The target is a ribosomal subunit interface protein from the Parcubacteria group. Its binding site spans strands, loops and helices, with hydrophobic side chains lying among charged ones.

Target sequence: MKIITKYTNFTSTPALDQYIEDKIGALEKYISKLVEKGVAEARVEVARTTKHHQKGDVYHVECNLQMPGKLLRGETEVSDVRVGIDEVKATMDLEIKKYMGRVRPQDSGGQKELRKLRGKE

The starting design is a three-helix minibinder of 67 residues: QSEAEYERNVYLYRKMGEYEEELERRGDEGRLREFYRLIMAAESIAELRRRFREEYRRHYGVDPLAQ

Predicted starting complex, target first:
Amino acid sequence: MKIITKYTNFTSTPALDQYIEDKIGALEKYISKLVEKGVAEARVEVARTTKHHQKGDVYHVECNLQMPGKLLRGETEVSDVRVGIDEVKATMDLEIKKYMGRVRPQDSGGQKELRKLRGKE
Amino acid sequence: QSEAEYERNVYLYRKMGEYEEELERRGDEGRLREFYRLIMAAESIAELRRRFREEYRRHYGVDPLAQ
């Protein structure tokens, strides 16, 4: 899956780049057919905000997964970027499952309805 | 994928989402089924764009996209 990562007011490291690739890249297994067609693209942002908490800086972490007919989005604000990536990945996991439940092949949804209607007649 | 291409795809996908929401609001299960079928059947974004424009025009008689 193609993942475009943007860092705003933040200097990344190779370890963090790899963490994002591993965590967000793992979402591909749920949408492999759409990824093969080139119709799905993920964009991740990690940004240091101007907000402060008693634990230091606040980071904004988000993922936008561009899917046919819907932009799937997860975002959070955290004191630890890796925690933010984990939270966003979990949100995206749920959003992908909801999306795929709607766009499943016709024979899973539409065929069931047609058979039900014919049975009533 | 260039930024311009990305923005065109975002626009396409937003218009598709608006169409889906309208079909859901109307309870048009037949057209919803066809909409989901075209998503899973298209082999590229270009084909998806073409099929969506055709389906929308067949239903509403106008082009759903500005381009």

All structures and binding effects here are computed rather than measured, and may be mistaken. Each candidate is compared with the parent sequence, the best design so far. Residues belong to the binder unless assigned to the target.

The first candidate carries Glu3→Thr and Glu43→Arg, and is far inferior by the score. In the parent, Glu3 forms a salt bridge with target Arg43, and Glu43 grazes target Lys37. The candidate cannot be placed reliably on the target. Losing two negative charges near positive ones is a plausible cause.

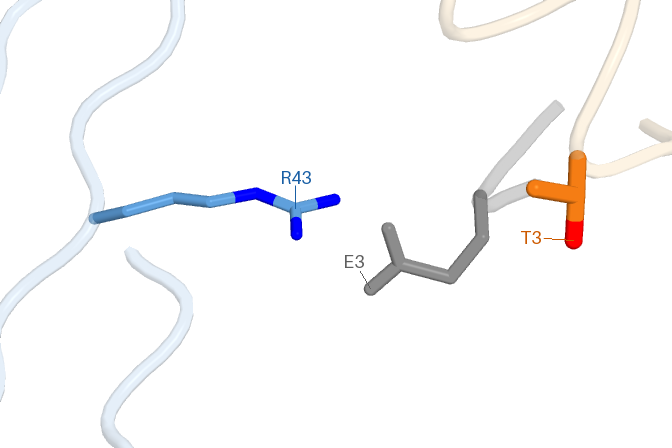
Glu3→Thr overlaid on the parent pose near target Arg43, with the old side chain gray, the new one orange and target residues blue. These views use one predicted model apiece and draw its polar contacts as dashes; the text follows the consensus of the predictions, so the two can differ.

Tyr6→Trp with Ser44→Gly gives what is expected to be a stronger binder. On helix 1, Trp6 keeps the tyrosine's packing against target Glu41, Arg43 and Gln66, reaches target Asn64 and adds a backbone hydrogen bond with target Gln66. In the loop, a marginal serine contact gives way to a hydrogen bond between the backbones of Gly44 and target Lys37. Ala42 loses its own bond to that lysine, and Ile45 leaves target Gly38. A broader ring and a more pliable loop may both help. This becomes the parent sequence.

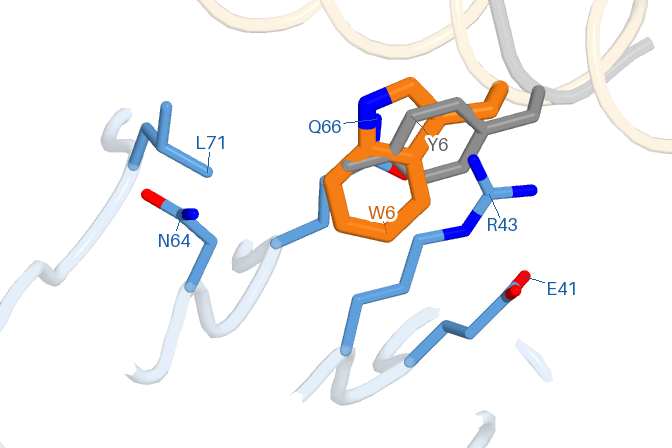
Tyr6→Trp among target Glu41, Arg43, Asn64, Gln66 and Leu71.

With Ile45→Ala and Leu48→Ala, a much weaker binder is expected. These helix 3 residues cover target Val39 and Pro68 in the parent, and no dependable complex emerges without them. Alanine is probably too short to bury this hydrophobic surface.

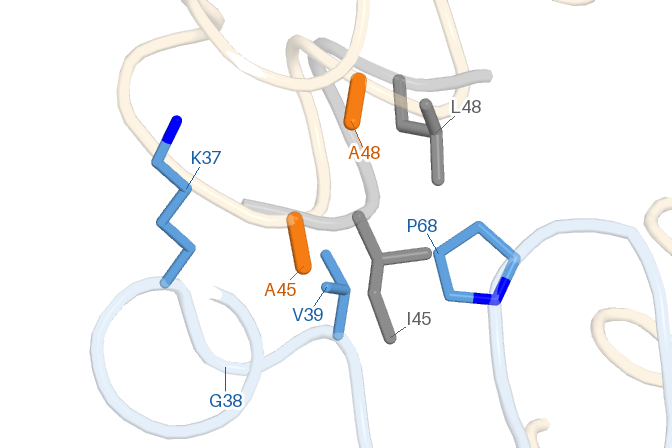
Ile45→Ala and Leu48→Ala overlaid on the parent pose near target Val39 and Pro68.

The score rates Gly17→Asp with Tyr36→Met far inferior. In the parent, Gly17 lies close to target Gly69, while Tyr36, on helix 2, rests against target Arg102 and Val103. The binding geometry is now uncertain, perhaps because aspartate crowds the target loop or methionine cannot replace a flat ring.

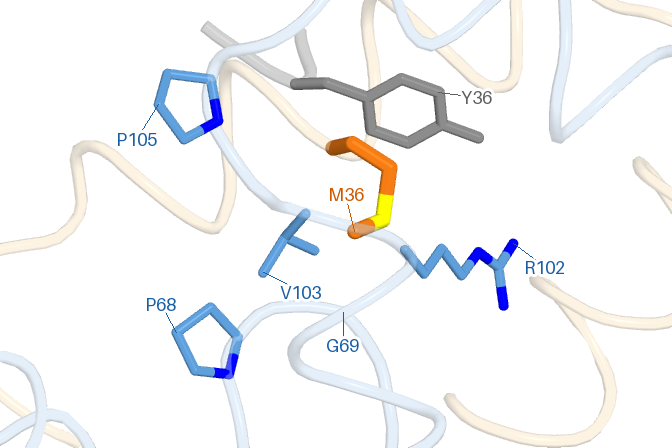
Tyr36→Met with target Pro68, Gly69, Arg102 and Val103.

A candidate combining Asn9→Asp, Glu20→Tyr, Tyr36→Ser and Ala42→Ile is expected to bind much more weakly. It has no well-defined placement. Asn9 and Ala42 make only glancing contacts in the parent, whereas Glu20 forms a salt bridge with target Arg102 and Tyr36 lies against the same arginine. Removing both partners may explain the decline.

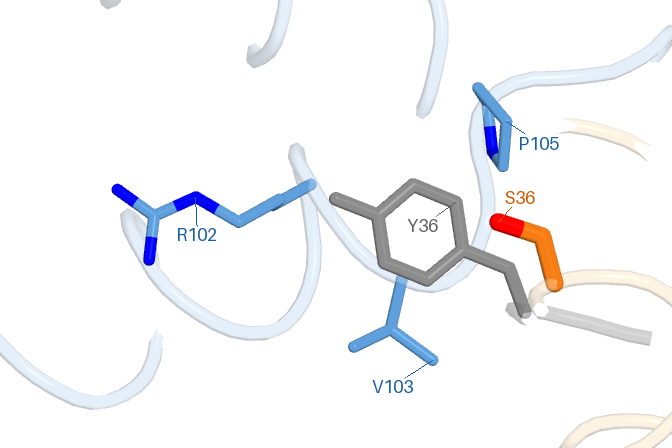
Tyr36→Ser overlaid on the parent pose near target Arg102, Val103 and Pro105.

The single mutation Gly30→Ala leaves the score essentially unchanged. Neither residue makes lasting contact with the target from this helix 2 position, and the parent keeps glycine.

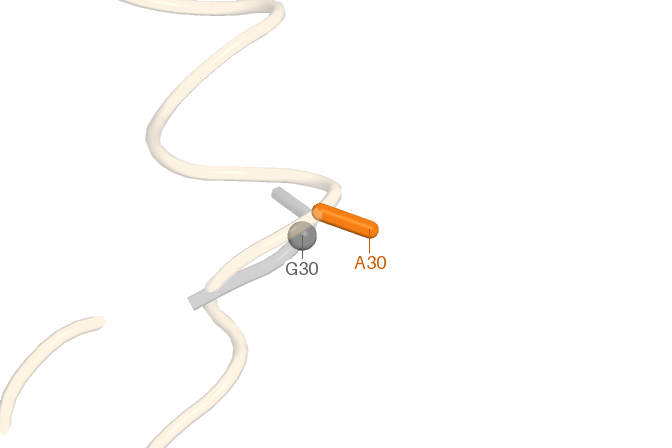
Gly30→Ala, with no target residue near enough to draw.

Ile45→Val is superior by the score. Valine still meets target Val39, and Tyr13 now packs against that residue too. Trimming one carbon while retaining a branched hydrophobic shape may let the neighbors fit more closely. Val45 joins the parent sequence.

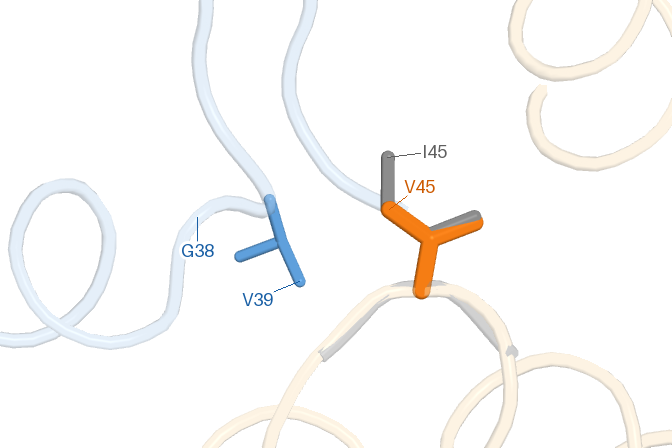
Ile45→Val beside target Gly38 and Val39.

Pairing Tyr13→Phe with Glu24→Gln is expected to weaken binding. On helix 1, Phe13 preserves the ring's contacts with target Gln66, Met67 and Pro68, but the hydrogen bond to the backbone of target Val39 disappears, as does packing on that valine by residues 13 and 48. Residue 24 only brushes target Arg102 in either form, so the missing hydroxyl is the likelier cause, though it is not tested alone.

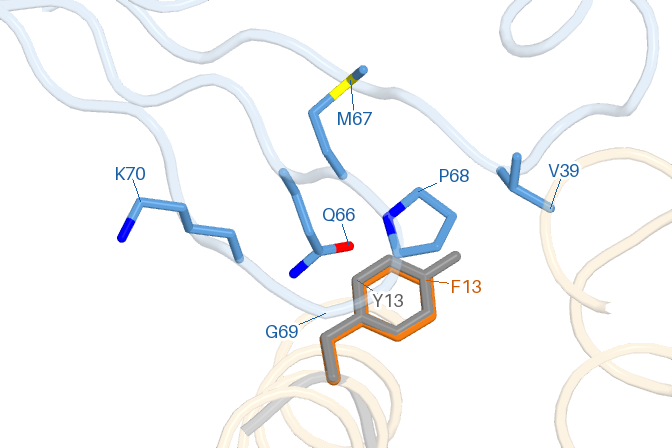
Tyr13→Phe with target Val39, Gln66, Met67 and Pro68.

On its own, Phe35→Tyr is inferior by the score. Neither ring holds a contact with the target from helix 2. Elsewhere, Ser2, Tyr13 and Met16 gain contacts with target Arg43, Gly69 and Pro68, respectively, while Tyr13 loses packing with target Val39 and Ile39 with target Pro68. These mixed shifts offer no clear explanation.

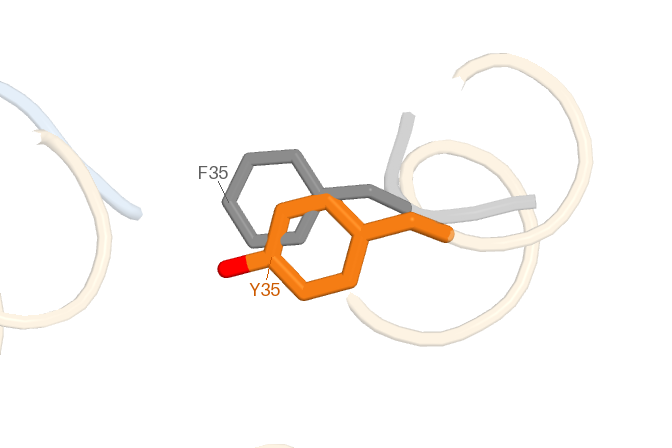
Phe35→Tyr, with no target residue within drawing range.

From Ile39→Leu, a weaker binder is expected. Both isomers reach target Pro68 from helix 2, but Tyr13 no longer packs against target Val39. The branching of the side chain may matter here as well as its hydrophobicity.

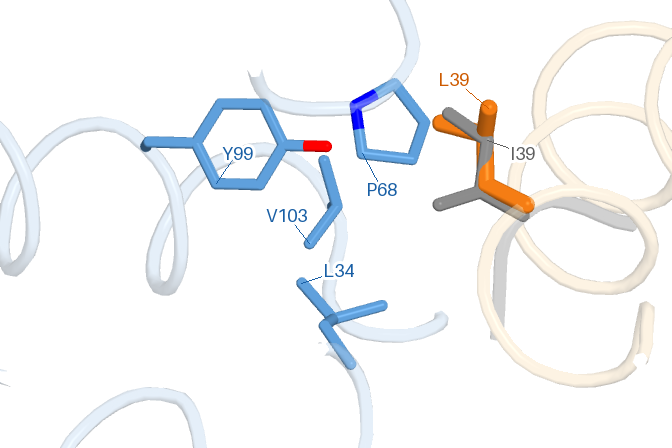
Ile39→Leu among target Leu34, Pro68, Tyr99 and Val103.

Together, Glu3→Leu, Tyr13→His, Tyr36→Ala and Leu48→Glu score as far inferior to the parent. No convincing complex is found. The mutations remove the salt bridge to target Arg43, shorten the side chain bonded to target Val39, take the ring away from target Arg102 and Val103, and put a charge where leucine covered target Val39 and Pro68. Any of these could contribute.

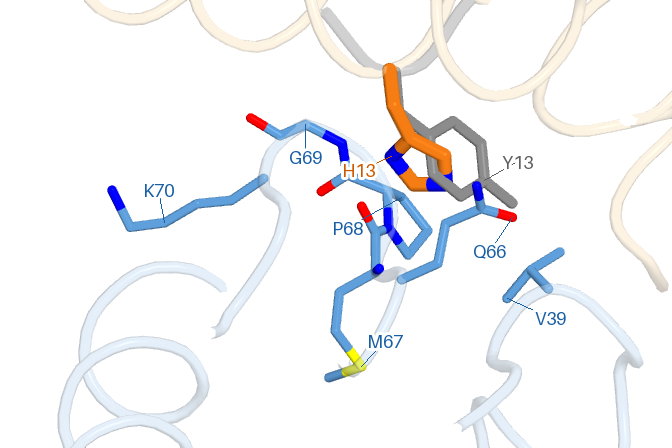
Tyr13→His overlaid on the parent pose near target Val39, Gln66, Met67 and Pro68.

The candidate with Tyr13→Phe and Glu20→Asp is expected to be a far weaker binder. Its position on the target is unresolved. Phenylalanine lacks the hydroxyl for bonding to target Val39, and aspartate may be too short for the salt bridge to target Arg102. The earlier Phe13 candidate suffers less, which suggests an added cost from Asp20.

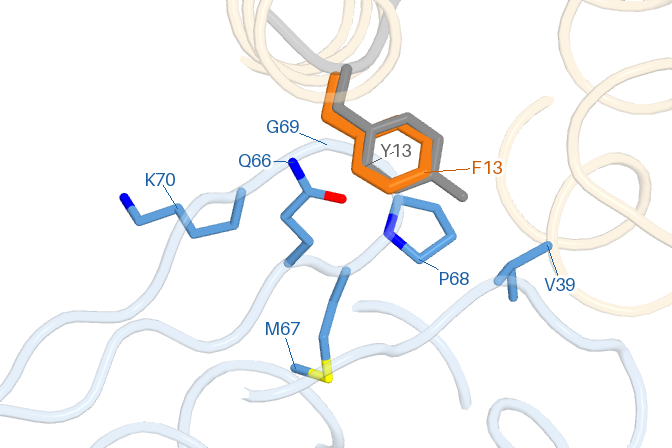
Tyr13→Phe near target Val39 and the stretch from Gln66 to Lys70.

Val10→Ala, Phe35→Tyr, Ala41→Glu and Arg51→Gln make a candidate that is superior by the score. Residues 10 and 41 still only skim target Gln66 and Lys37, respectively, and residue 51 remains without a stable contact. Tyr35 now grazes target Pro68 and Gly69. Met40 gains packing with target Met100, while Tyr13 loses its packing with target Val39, so that contact appears dispensable. Glu41 may complement the nearby lysine's charge, but no mutation can be credited alone. Tyr35, unfavorable by itself, is carried into the parent sequence with the other three.

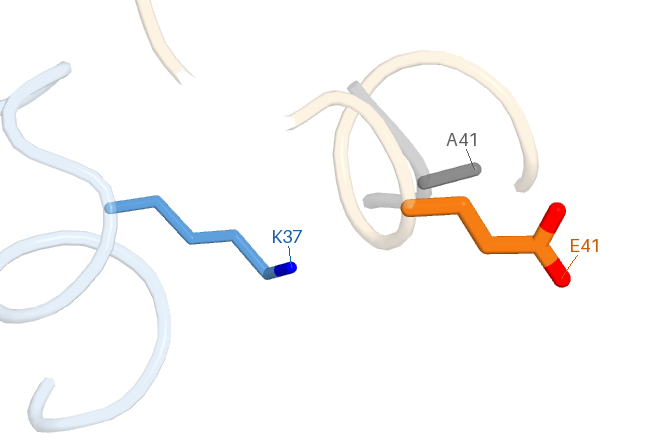
Ala41→Glu beside target Lys37.

By the score, Asn9→Leu is about level with the parent. Where asparagine scarcely reaches target Gln66, leucine packs against it and target Glu41. Trp6 also gains contact with target Ala42, and Ala10 a backbone hydrogen bond with target Gln66. Extra contacts need not improve a design, and Asn9 stays.

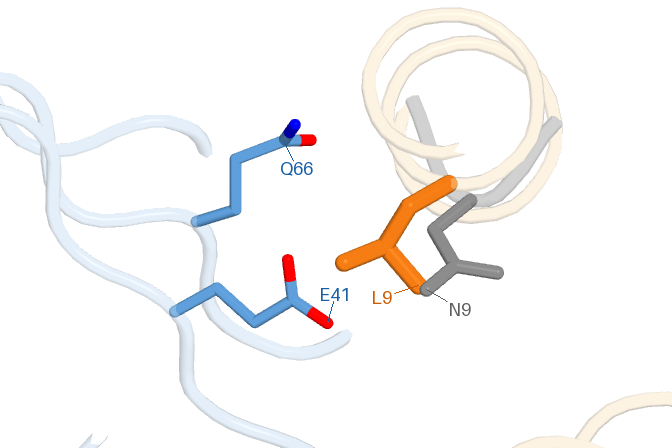
Asn9→Leu beside target Glu41 and Gln66.

Combining Ile39→Phe with Ala42→Gln yields a candidate far inferior by the score. In the parent, Ile39 on helix 2 sits against target Pro68, and Ala42 in the loop lies at the fringe of target Lys37. With both side chains enlarged, the model finds no trustworthy arrangement. Since even leucine is unfavorable at position 39, a bulky ring may well fit poorly there, although Gln42 could share the responsibility.

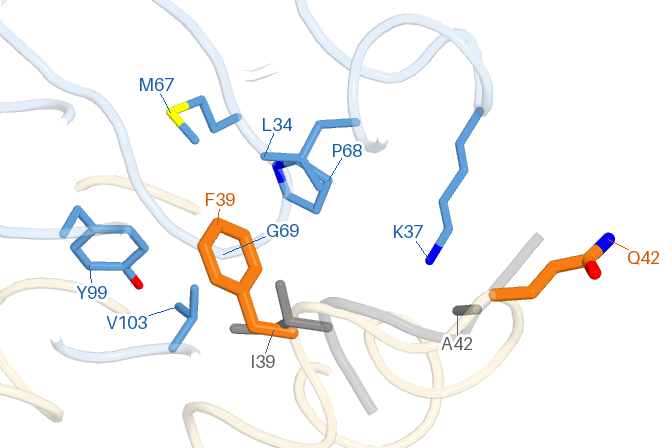
Ile39→Phe and Ala42→Gln near target Leu34, Lys37, Pro68, Tyr99 and Val103.

Glu24→Asp is expected to leave binding much the same. Shortening this helix 1 side chain removes only a faint contact with target Arg102, which apparently contributes little. The mutation is not kept.

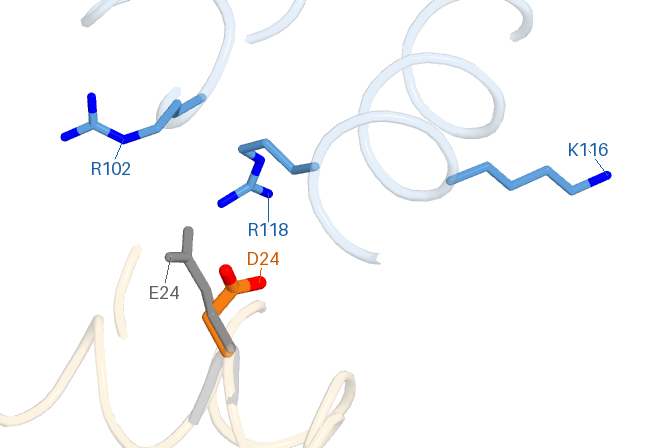
Glu24→Asp with target Arg102, Lys116 and Arg118.

The best design overall carries Tyr6→Trp, Val10→Ala, Phe35→Tyr, Ala41→Glu, Ser44→Gly, Ile45→Val and Arg51→Gln. It is far superior to the starting design by the score, and its interface is predicted with confidence.

Final sequence: QSEAEWERNAYLYRKMGEYEEELERRGDEGRLREYYRLIMEAEGVAELRRQFREEYRRHYGVDPLAQ

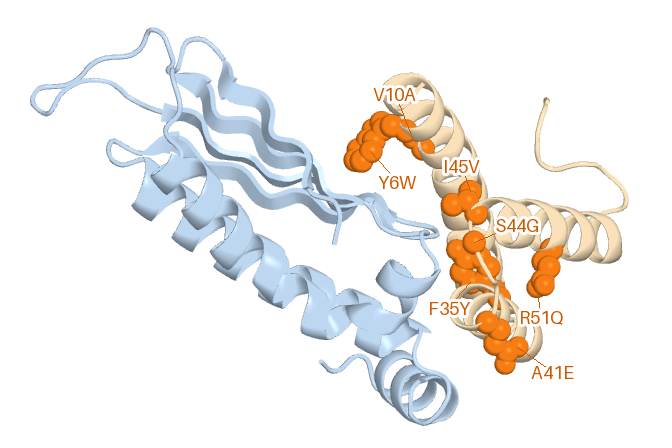
The final complex, with the target pale blue, the binder pale orange and the side chains that differ from the start shown as orange spheres.

Against this target, the predictions favor a binder that covers target Val39 and Pro68 with closely fitted hydrophobic side chains: isoleucine at position 39, valine at 45 and leucine at 48. Tyrosine suits position 13, where its ring lies along target Gln66 to Pro68 and its hydroxyl can bond to the backbone of target Val39. Met40 extends the packing onto the target's helices.

Around this center, the favored designs meet each of two target arginines with an aromatic ring and a glutamate: Trp6 and Glu3 for target Arg43, and Tyr36 and Glu20 for target Arg102. Gly44, introduced together with Trp6, supplies a backbone hydrogen bond to target Lys37. Positions 9, 24 and 30 tolerate the single mutations tested there.

The predictions argue against reshaping Ile39, cutting positions 45 and 48 back to alanine, placing a charge at 48, replacing the tyrosine at 13 or 36, and removing the glutamate at 3 or 20, even for aspartate at the latter. Apart from Ile39→Leu, these cautions rest on candidates with several mutations, so the cost of each individual change remains an inference.